The target is large ribosomal subunit protein uL24 from Thermomicrobium roseum.

Target sequence: MAEKIVTGDEVIVIRGKDRGARGRVRQNLPREDRVIVEGVNIVKKHQRAIPGVRQAGIIEMEAPIHVSKVMLICPHCGKPTRVGFRFTETGEKVRYCKKCQQVIEKPALHRRTK

Starting nanobody, numbered sequentially along the chain: QVQLQESGGGLVQAGGSLRLSCAGSGRTINIELMAWFRQAPGKEREFVSSIVWDSGETVYRDSVKGRFTIARDNAANAVYLQMNSLKPEDTAVYYCAAQDDDTGREYWGQGTQVTVSS

Here is the predicted structure of the unmutated complex.
């Protein structure tokens, strides 16, 4: 399934409690039409104590948000944009910015050693 | 499931014309992009043409430019492929594909046979 928003994209929240917030997509959940965005949709979870592992406490974490509530920030023109698909003459499907018409490449996924 | 239905295929002499049609189940697809692909026997499926629904922008493979025209009909939620100056090399099963604007999901038709005799 082709996806309009992928991991590593920068997005802005356009609706809901976090409207106006910006962040990078940390995880794409395509089966649910949701994404996890850094710093967005923060919820508090009460963690139970696990003896020898962790103490009880309240943690904050990003919860998934529906893709309809975000808009991609185009890496070329810098504007929030709807994303389209088109085919190249060779038949490759690419994403493009509907405002500036530039192809939106998949973000490079370089991970630090953990 | 989404249903795309191609029609308009058939047998035609070289130099002739055909018009293919493709329509989907209307309310289950908010179309972003529609495209035609084709597959000849023993060959891989290849891109023919596409149209971006909102803008009307079209793309054609080089071998069909000037001979084929893709067009949309917003009221019928359908796409057409006008094929002129047909050559035997155009003989293939032609497939319609659509991209759902809301989900990004791809849908494919069953295909329609186009045969161009010399």
């Amino acid at each position: 399934m082709a996806e309009k928003i992928v991991t590593g994209d920068e997005v802005i929240v356009i609706r809901g409690k976090d409207r106006g917030a910006r962040g990078r997509v940390r995880q794409n959940l395509p089966r649910e039409d949701r994404v996890i965005v850094e710093g967005v949709n923060i919820v508090k979870k009460h963690q139970r104590a696990i003896p020898g592992v962790r103490q009880a406490g309240i943690i904050e974490m990003e919860a998934p948000i529906h893709v309809s509530k975000v808009m991609l920030i185009c890496p070329h023109c810098g504007k929030p944009t709807r994303v389209g698909f088109r085919f190249t003459e060779t038949g490759e499907k690419v994403r493009y910015c509907k405002k500036c018409q530039q192809v939106i490449e998949k973000p490079a996924l370089h991970r630090r050693t953990k | 499931q989404v249903q795309l239905q191609e029609s308009g295929g058939g047998l035609v002499q070289a130099g002739g014309s055909l018009r293919l049609s493709c329509a989907g189940s209307g309310r289950t697809i908010n179309i972003e992009l529609m495209a035609w692909f084709r597959q000849a026997p023993g060959k891989e499926r290849e891109f023919v043409s596409s149209i971006v629904w909102d803008s009307g922008e079209t793309v054609y493979r080089d071998s069909v430019k000037g001979r084929f025209t893709i067009a949309r009909d917003n009221a019928a939620n359908a796409v057409y492929l006008q094929m002129n100056s047909l050559k035997p090399e155009d003989t293939a099963v032609y497939y319609c594909a659509a991209q759902d604007d809301d989900t990004g999901r791809e849908y494919w038709g069953q295909g329609t046979q186009v045969t161009v005799s010399s």

All structures and effects here are computed, not measured, with each effect drawn from a comparison of predicted interfaces.

## Candidate 1: E106V

The first substitution is E to V at position 106, in CDR3, where the glutamate forms a salt bridge with the target's K93. The change is predicted to be deleterious, so the starting nanobody remains the working design. The variant cannot be placed on the target with confidence. A likely cause is the lost charge pair, since valine has nothing to offer a lysine's amino group.

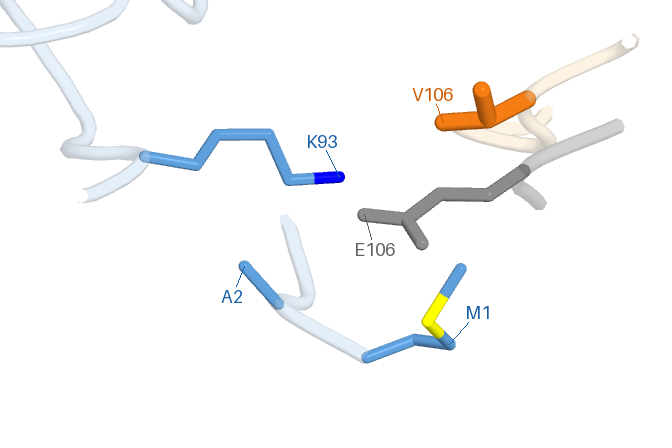
E106V with target residues M1, A2 and K93; in the close-ups, the old side chain is gray, the new one orange and the target's residues blue. In every panel, a dashed line is a polar contact in that particular model; the discussion ignores those that don't recur across predictions.

## Candidate 2: V52H

In CDR2, V52 only grazes the target's F85, R86 and Y96. Changing V to H at position 52 is predicted to be beneficial, and this candidate becomes the working design. The histidine hydrogen bonds to the backbone of F85, while the binder's S50 stops packing against target F87. The new bond, which a valine side chain cannot make, plausibly accounts for the gain in this setting.

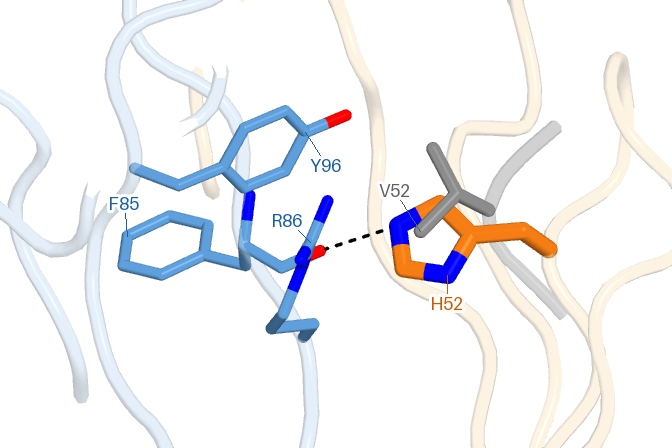
V52H alongside the target's F85, R86 and Y96.

## Candidate 3: D100T

Next is D to T at position 100, a CDR3 residue in marginal contact with the target's K4. The predicted effect is deleterious, and D100 stays. No reliable complex emerges, and so faint an original contact does little to explain why. The aspartate may support the loop's shape or supply useful negative charge near the lysine.

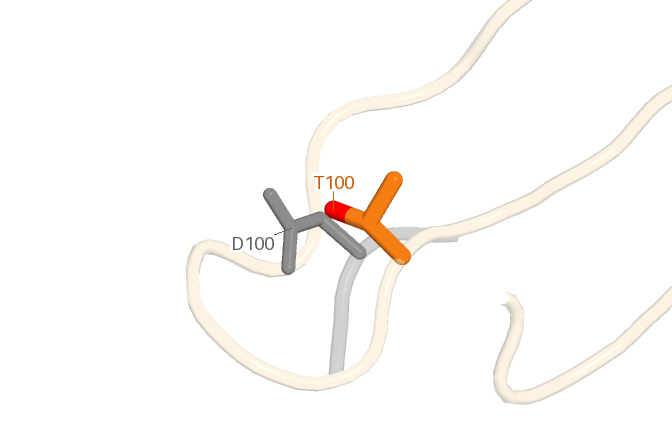
D100T, with no target residue close enough to be drawn.

## Candidate 4: E57W

This candidate changes E to W at position 57, a CDR2 site with no consistent target contact in the working design. The substitution is predicted to be neutral and is not carried forward. Tryptophan does lie against the target's R86, as aromatic rings often do with arginine, but that extra contact apparently brings no net advantage over glutamate.

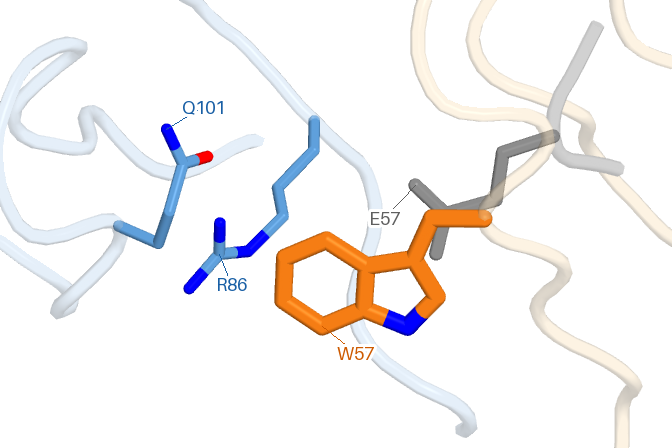
E57W with R86 and Q101 of the target.

## Candidate 5: L33E

The binder's L33, in CDR1, rests against the target's F87. Substituting L to E at position 33 is predicted to be deleterious, leaving the working design unchanged. The variant has no trustworthy placement on the target. Glutamate probably suits this spot poorly because its carboxylate would have to shed water beside a phenyl ring, where leucine provides nonpolar packing.

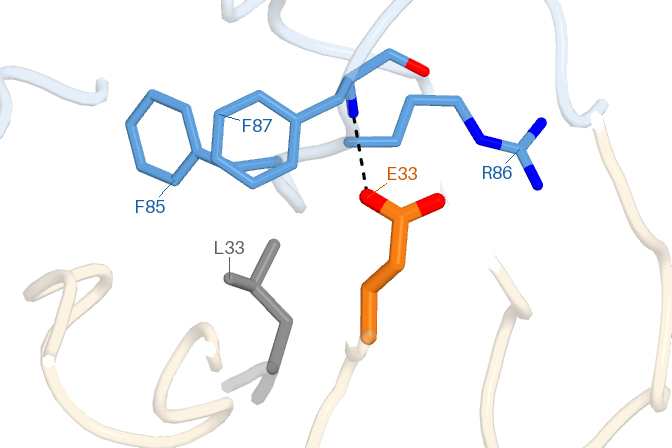
L33E beside target residues F85, R86 and F87.

## Candidate 6: R105H

Here the substitution is R to H at position 105, in CDR3, where the arginine just brushes the target's D33. It is predicted to be neutral, so the working design keeps R105. Histidine settles against the target's M1 instead. Both contacts seem peripheral, which would explain why trading one for the other matters little.

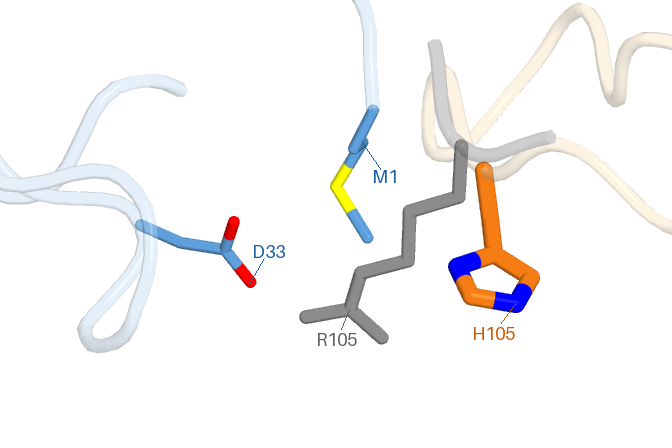
R105H with the target's M1 and D33.

## Candidate 7: L33Y

Back in CDR1, L to Y at position 33 replaces the leucine that contacts target F87. This is predicted to be beneficial, and Y33 joins the working design.

The tyrosine packs against both F85 and F87 of the target and hydrogen bonds to its K93. It likely fits because the ring covers an aromatic patch while the hydroxyl reaches a polar partner at the edge. Neighboring contacts shift too, and may contribute: binder E32 moves its salt bridge from target K4 to K98, binder S50 regains target F87, and binder Q99 loses its hydrogen bond to K93.

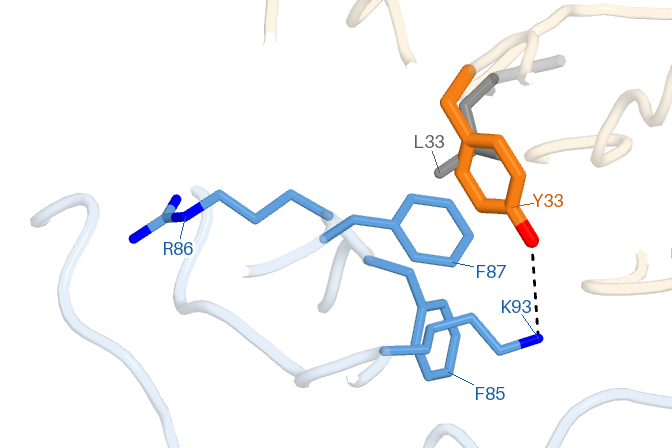
L33Y among target residues F85, R86, F87 and K93.

## Candidate 8: S50G

S50, in CDR2, now touches the target's F87, and S to G at position 50 removes its side chain. The substitution is predicted to be deleterious, so serine is retained. Glycine makes no lasting contact with the target. Even a small side chain may help enclose F87, and glycine's flexibility could also loosen this part of the nanobody.

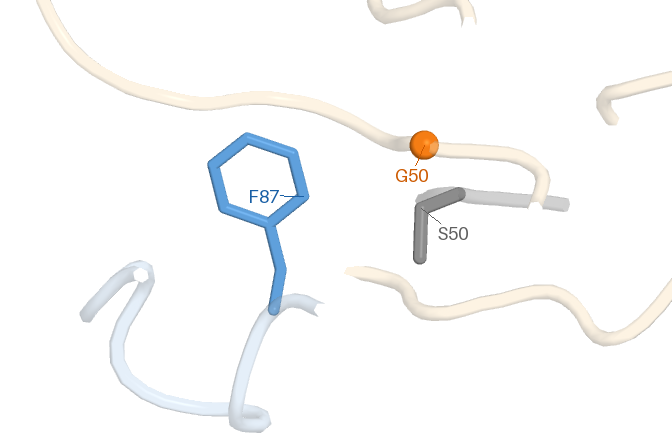
S50G next to the target's F87.

## Candidate 9: E32D

In CDR1, E32 lies against target G84, hydrogen bonds to Y96 and the backbone of F85, and forms a salt bridge with K98. Shortening it, with E to D at position 32, is predicted to be deleterious, and the glutamate stays. Aspartate preserves the backbone bond and the salt bridge but loses G84 and Y96. With charge unchanged, the cost probably comes from reduced reach.

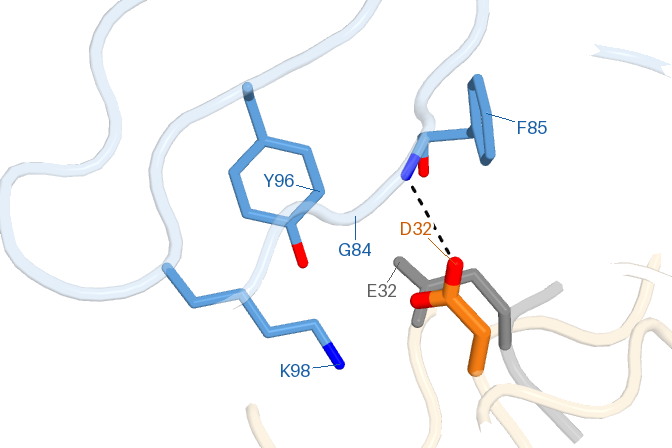
E32D with G84, F85, Y96 and K98 of the target.

## Candidate 10: R105Y

This candidate carries R to Y at position 105, where the CDR3 arginine now has no persistent target contact. It is predicted to be strongly deleterious and is set aside. No confident arrangement of the complex is found, and there is no lost arginine contact to blame. A bulky ring may disturb CDR3 in a way the smaller histidine does not, although histidine's result comes from an earlier working design.

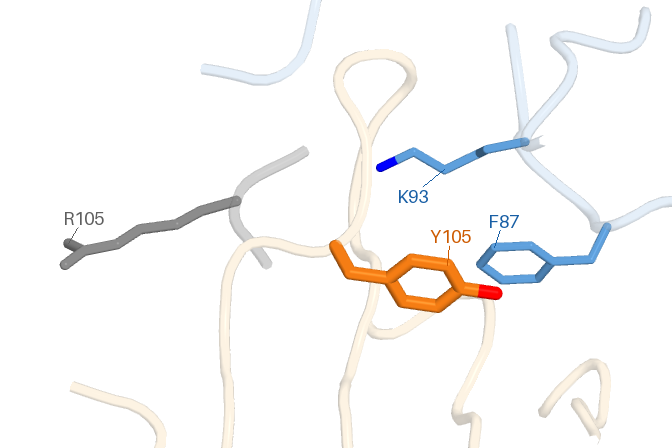
R105Y laid onto the earlier design's pose, with target residues F87 and K93.

## Candidate 11: R105F

The same arginine, still without a steady partner on the target, is replaced by R to F at position 105. The predicted effect is strongly deleterious, and R105 remains. Once more, the binder's position on the target is uncertain. Phenylalanine lacks tyrosine's hydroxyl, so suspicion falls on their shared ring or on losing arginine in this background, but the contacts cannot settle it.

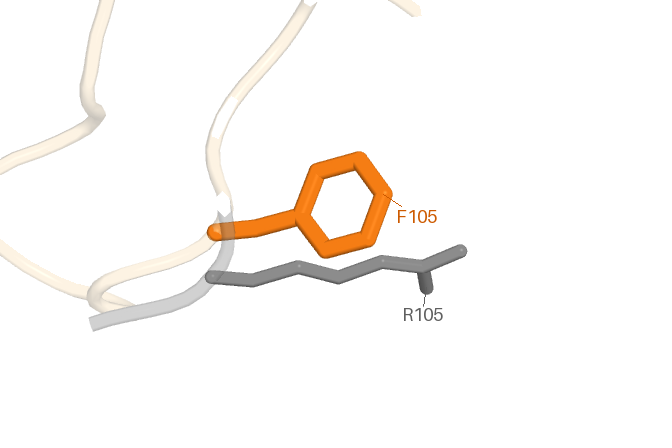
R105F, with no target residue near enough to show.

## Candidate 12: E32N

Changing E to N at position 32 puts a shorter, uncharged amide in place of the CDR1 glutamate that engages target G84, F85, Y96 and K98. This is predicted to be strongly deleterious, so E32 is kept. The variant yields no dependable pose. Asparagine is about as long as aspartate but cannot form a salt bridge, suggesting that charge matters here as well as length.

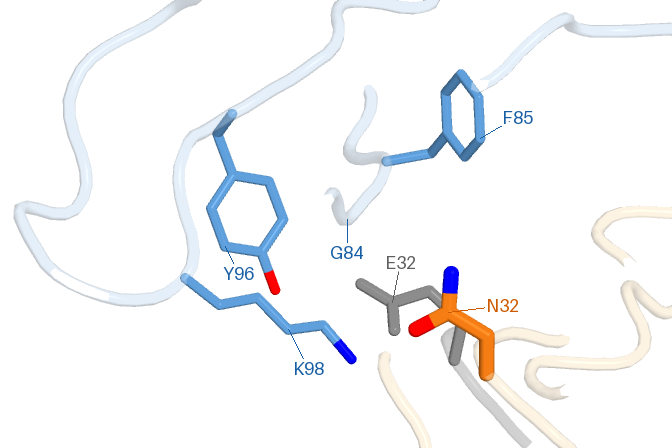
E32N alongside the target's G84, F85, Y96 and K98.

## Candidate 13: G104V

G104, in CDR3, makes only glancing contact with the target's A2 and K4. Adding a side chain through G to V at position 104 is predicted to be beneficial, and the working design takes it on. Valine packs against target A2, K4 and F85. It probably fills space that glycine leaves open between the target's N-terminal segment and the strand carrying F85.

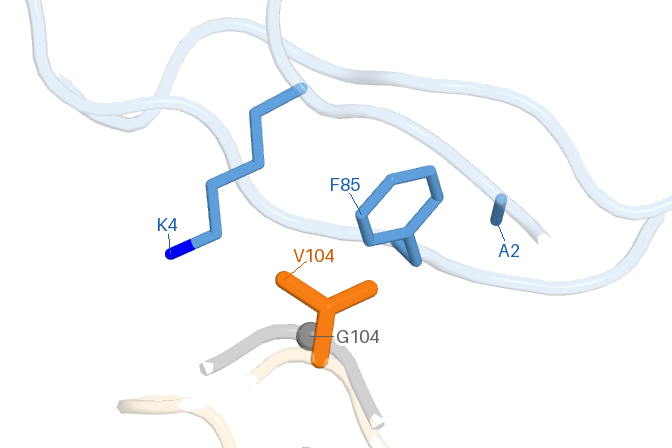
G104V with target residues A2, K4 and F85.

## Candidate 14: E57Y

In the current working design, E57 of CDR2 forms a salt bridge with the target's R86. The substitution E to Y at position 57 is predicted to be neutral and is not adopted. Tyrosine finds no stable target contact. Meanwhile, binder H52 trades its hydrogen bond to target Y96 for one to the F85 backbone, and also leans on R86. That shift may compensate, or the salt bridge may simply be worth little.

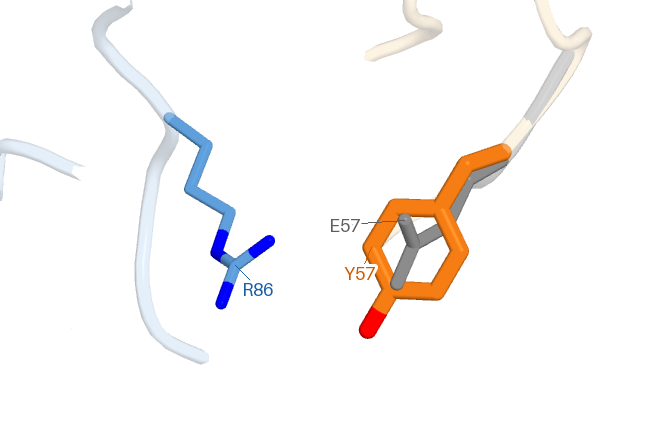
E57Y with the target's R86.

## Candidate 15: H52V

H to V at position 52 restores the starting CDR2 residue, replacing a histidine that now packs against and hydrogen bonds to target Y96. The reversal is predicted to be beneficial and becomes the working design.

Valine now sits against target R86, and binder V59 gains contact with target T88, although binder E32 loses its hydrogen bond to the F85 backbone. Y33 and V104 have both arrived since histidine's introduction, so they likely alter how the binder sits enough to change which residue fits best.

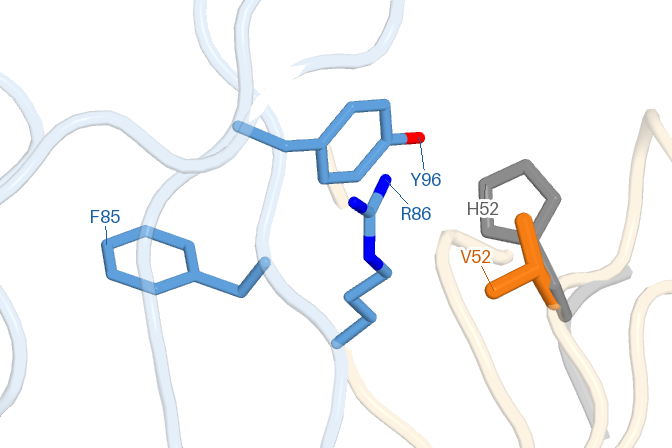
H52V beside F85, R86 and Y96 of the target.

## Candidate 16: Y33G

With Y to G at position 33, glycine replaces the CDR1 tyrosine that covers target F85 and F87 and hydrogen bonds to K93. The candidate is predicted to be strongly deleterious, and Y33 stays. The complex can no longer be modelled with confidence. Removing the ring presumably leaves a gap over both phenylalanines, consistent with this position needing a sizeable, largely nonpolar side chain.

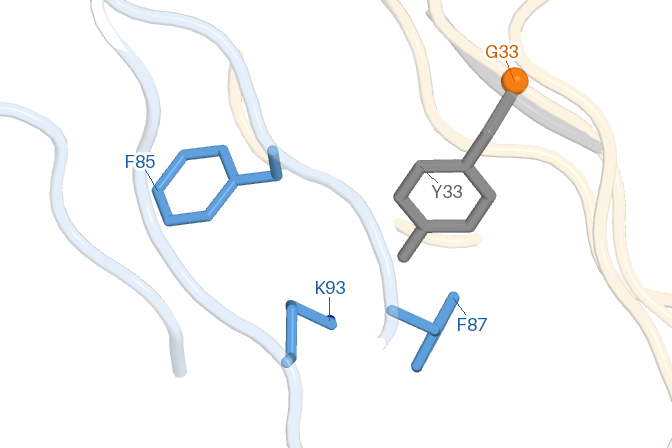
Y33G laid onto the earlier design's pose, with the target's F85, F87 and K93.

## Candidate 17: Q99D

Q99, in CDR3, lies against the target's F85. Going from Q to D at position 99 is predicted to be strongly deleterious, so the working design keeps glutamine.

Aspartate does form a salt bridge with target K93. Binder Y33 also packs against that lysine, while binder E32 recovers its bond to the F85 backbone but stops packing on target Y96. These contacts do not readily explain so large a loss. One possibility is that a charge beside F85 costs more than it returns, especially as K93 already pairs with binder E106.

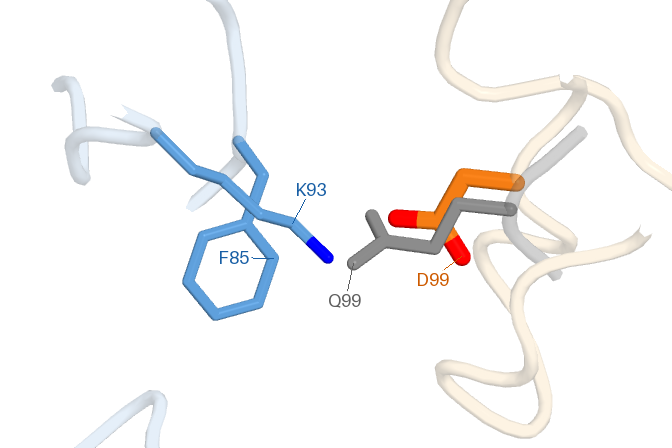
Q99D with target residues F85 and K93.

## The resulting design

The best design overall is candidate 15, which differs from the start by L to Y at position 33 and G to V at position 104. It is predicted to be far better than the starting nanobody, though confidence in its modelled interface is only moderate.

Final sequence: QVQLQESGGGLVQAGGSLRLSCAGSGRTINIEYMAWFRQAPGKEREFVSSIVWDSGETVYRDSVKGRFTIARDNAANAVYLQMNSLKPEDTAVYYCAAQDDDTVREYWGQGTQVTVSS

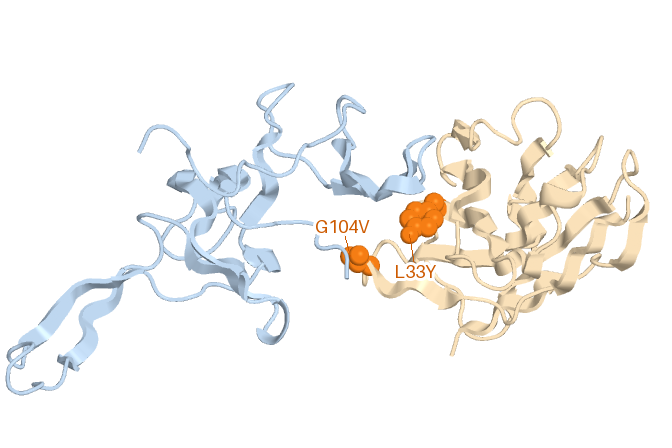
The whole final complex, with the target pale blue, the binder pale orange and the side chains that differ from the start as orange spheres.

## What the predictions favor

The predictions favor a binder that covers the target's F85 and F87 with largely nonpolar surface. Tyrosine is the best residue tried at binder position 33, spanning both rings and reaching target K93. Valine at 104 and uncharged glutamine at 99 add packing on F85, while serine at 50 helps surround F87. The binder's A35, F37 and F47 also contact F87, but their importance is untested.

Around that patch, the predictions favor acidic residues near the target's lysines: a full-length glutamate at 32 for K98, glutamate at 106 for K93, and aspartate at 100 for less clear reasons. Binder D101 pairs with target K4 and K98, and binder K65 with target E89, though neither is varied. Position 52 depends on its surroundings, preferring valine over histidine once Y33 and V104 are present, and aromatics at 57 bring no gain.

The changes to avoid are negative charge at 33 or 99, glycine at 33 or 50, a shorter side chain at 32, loss of the acid at 100 or 106, and phenylalanine or tyrosine at 105.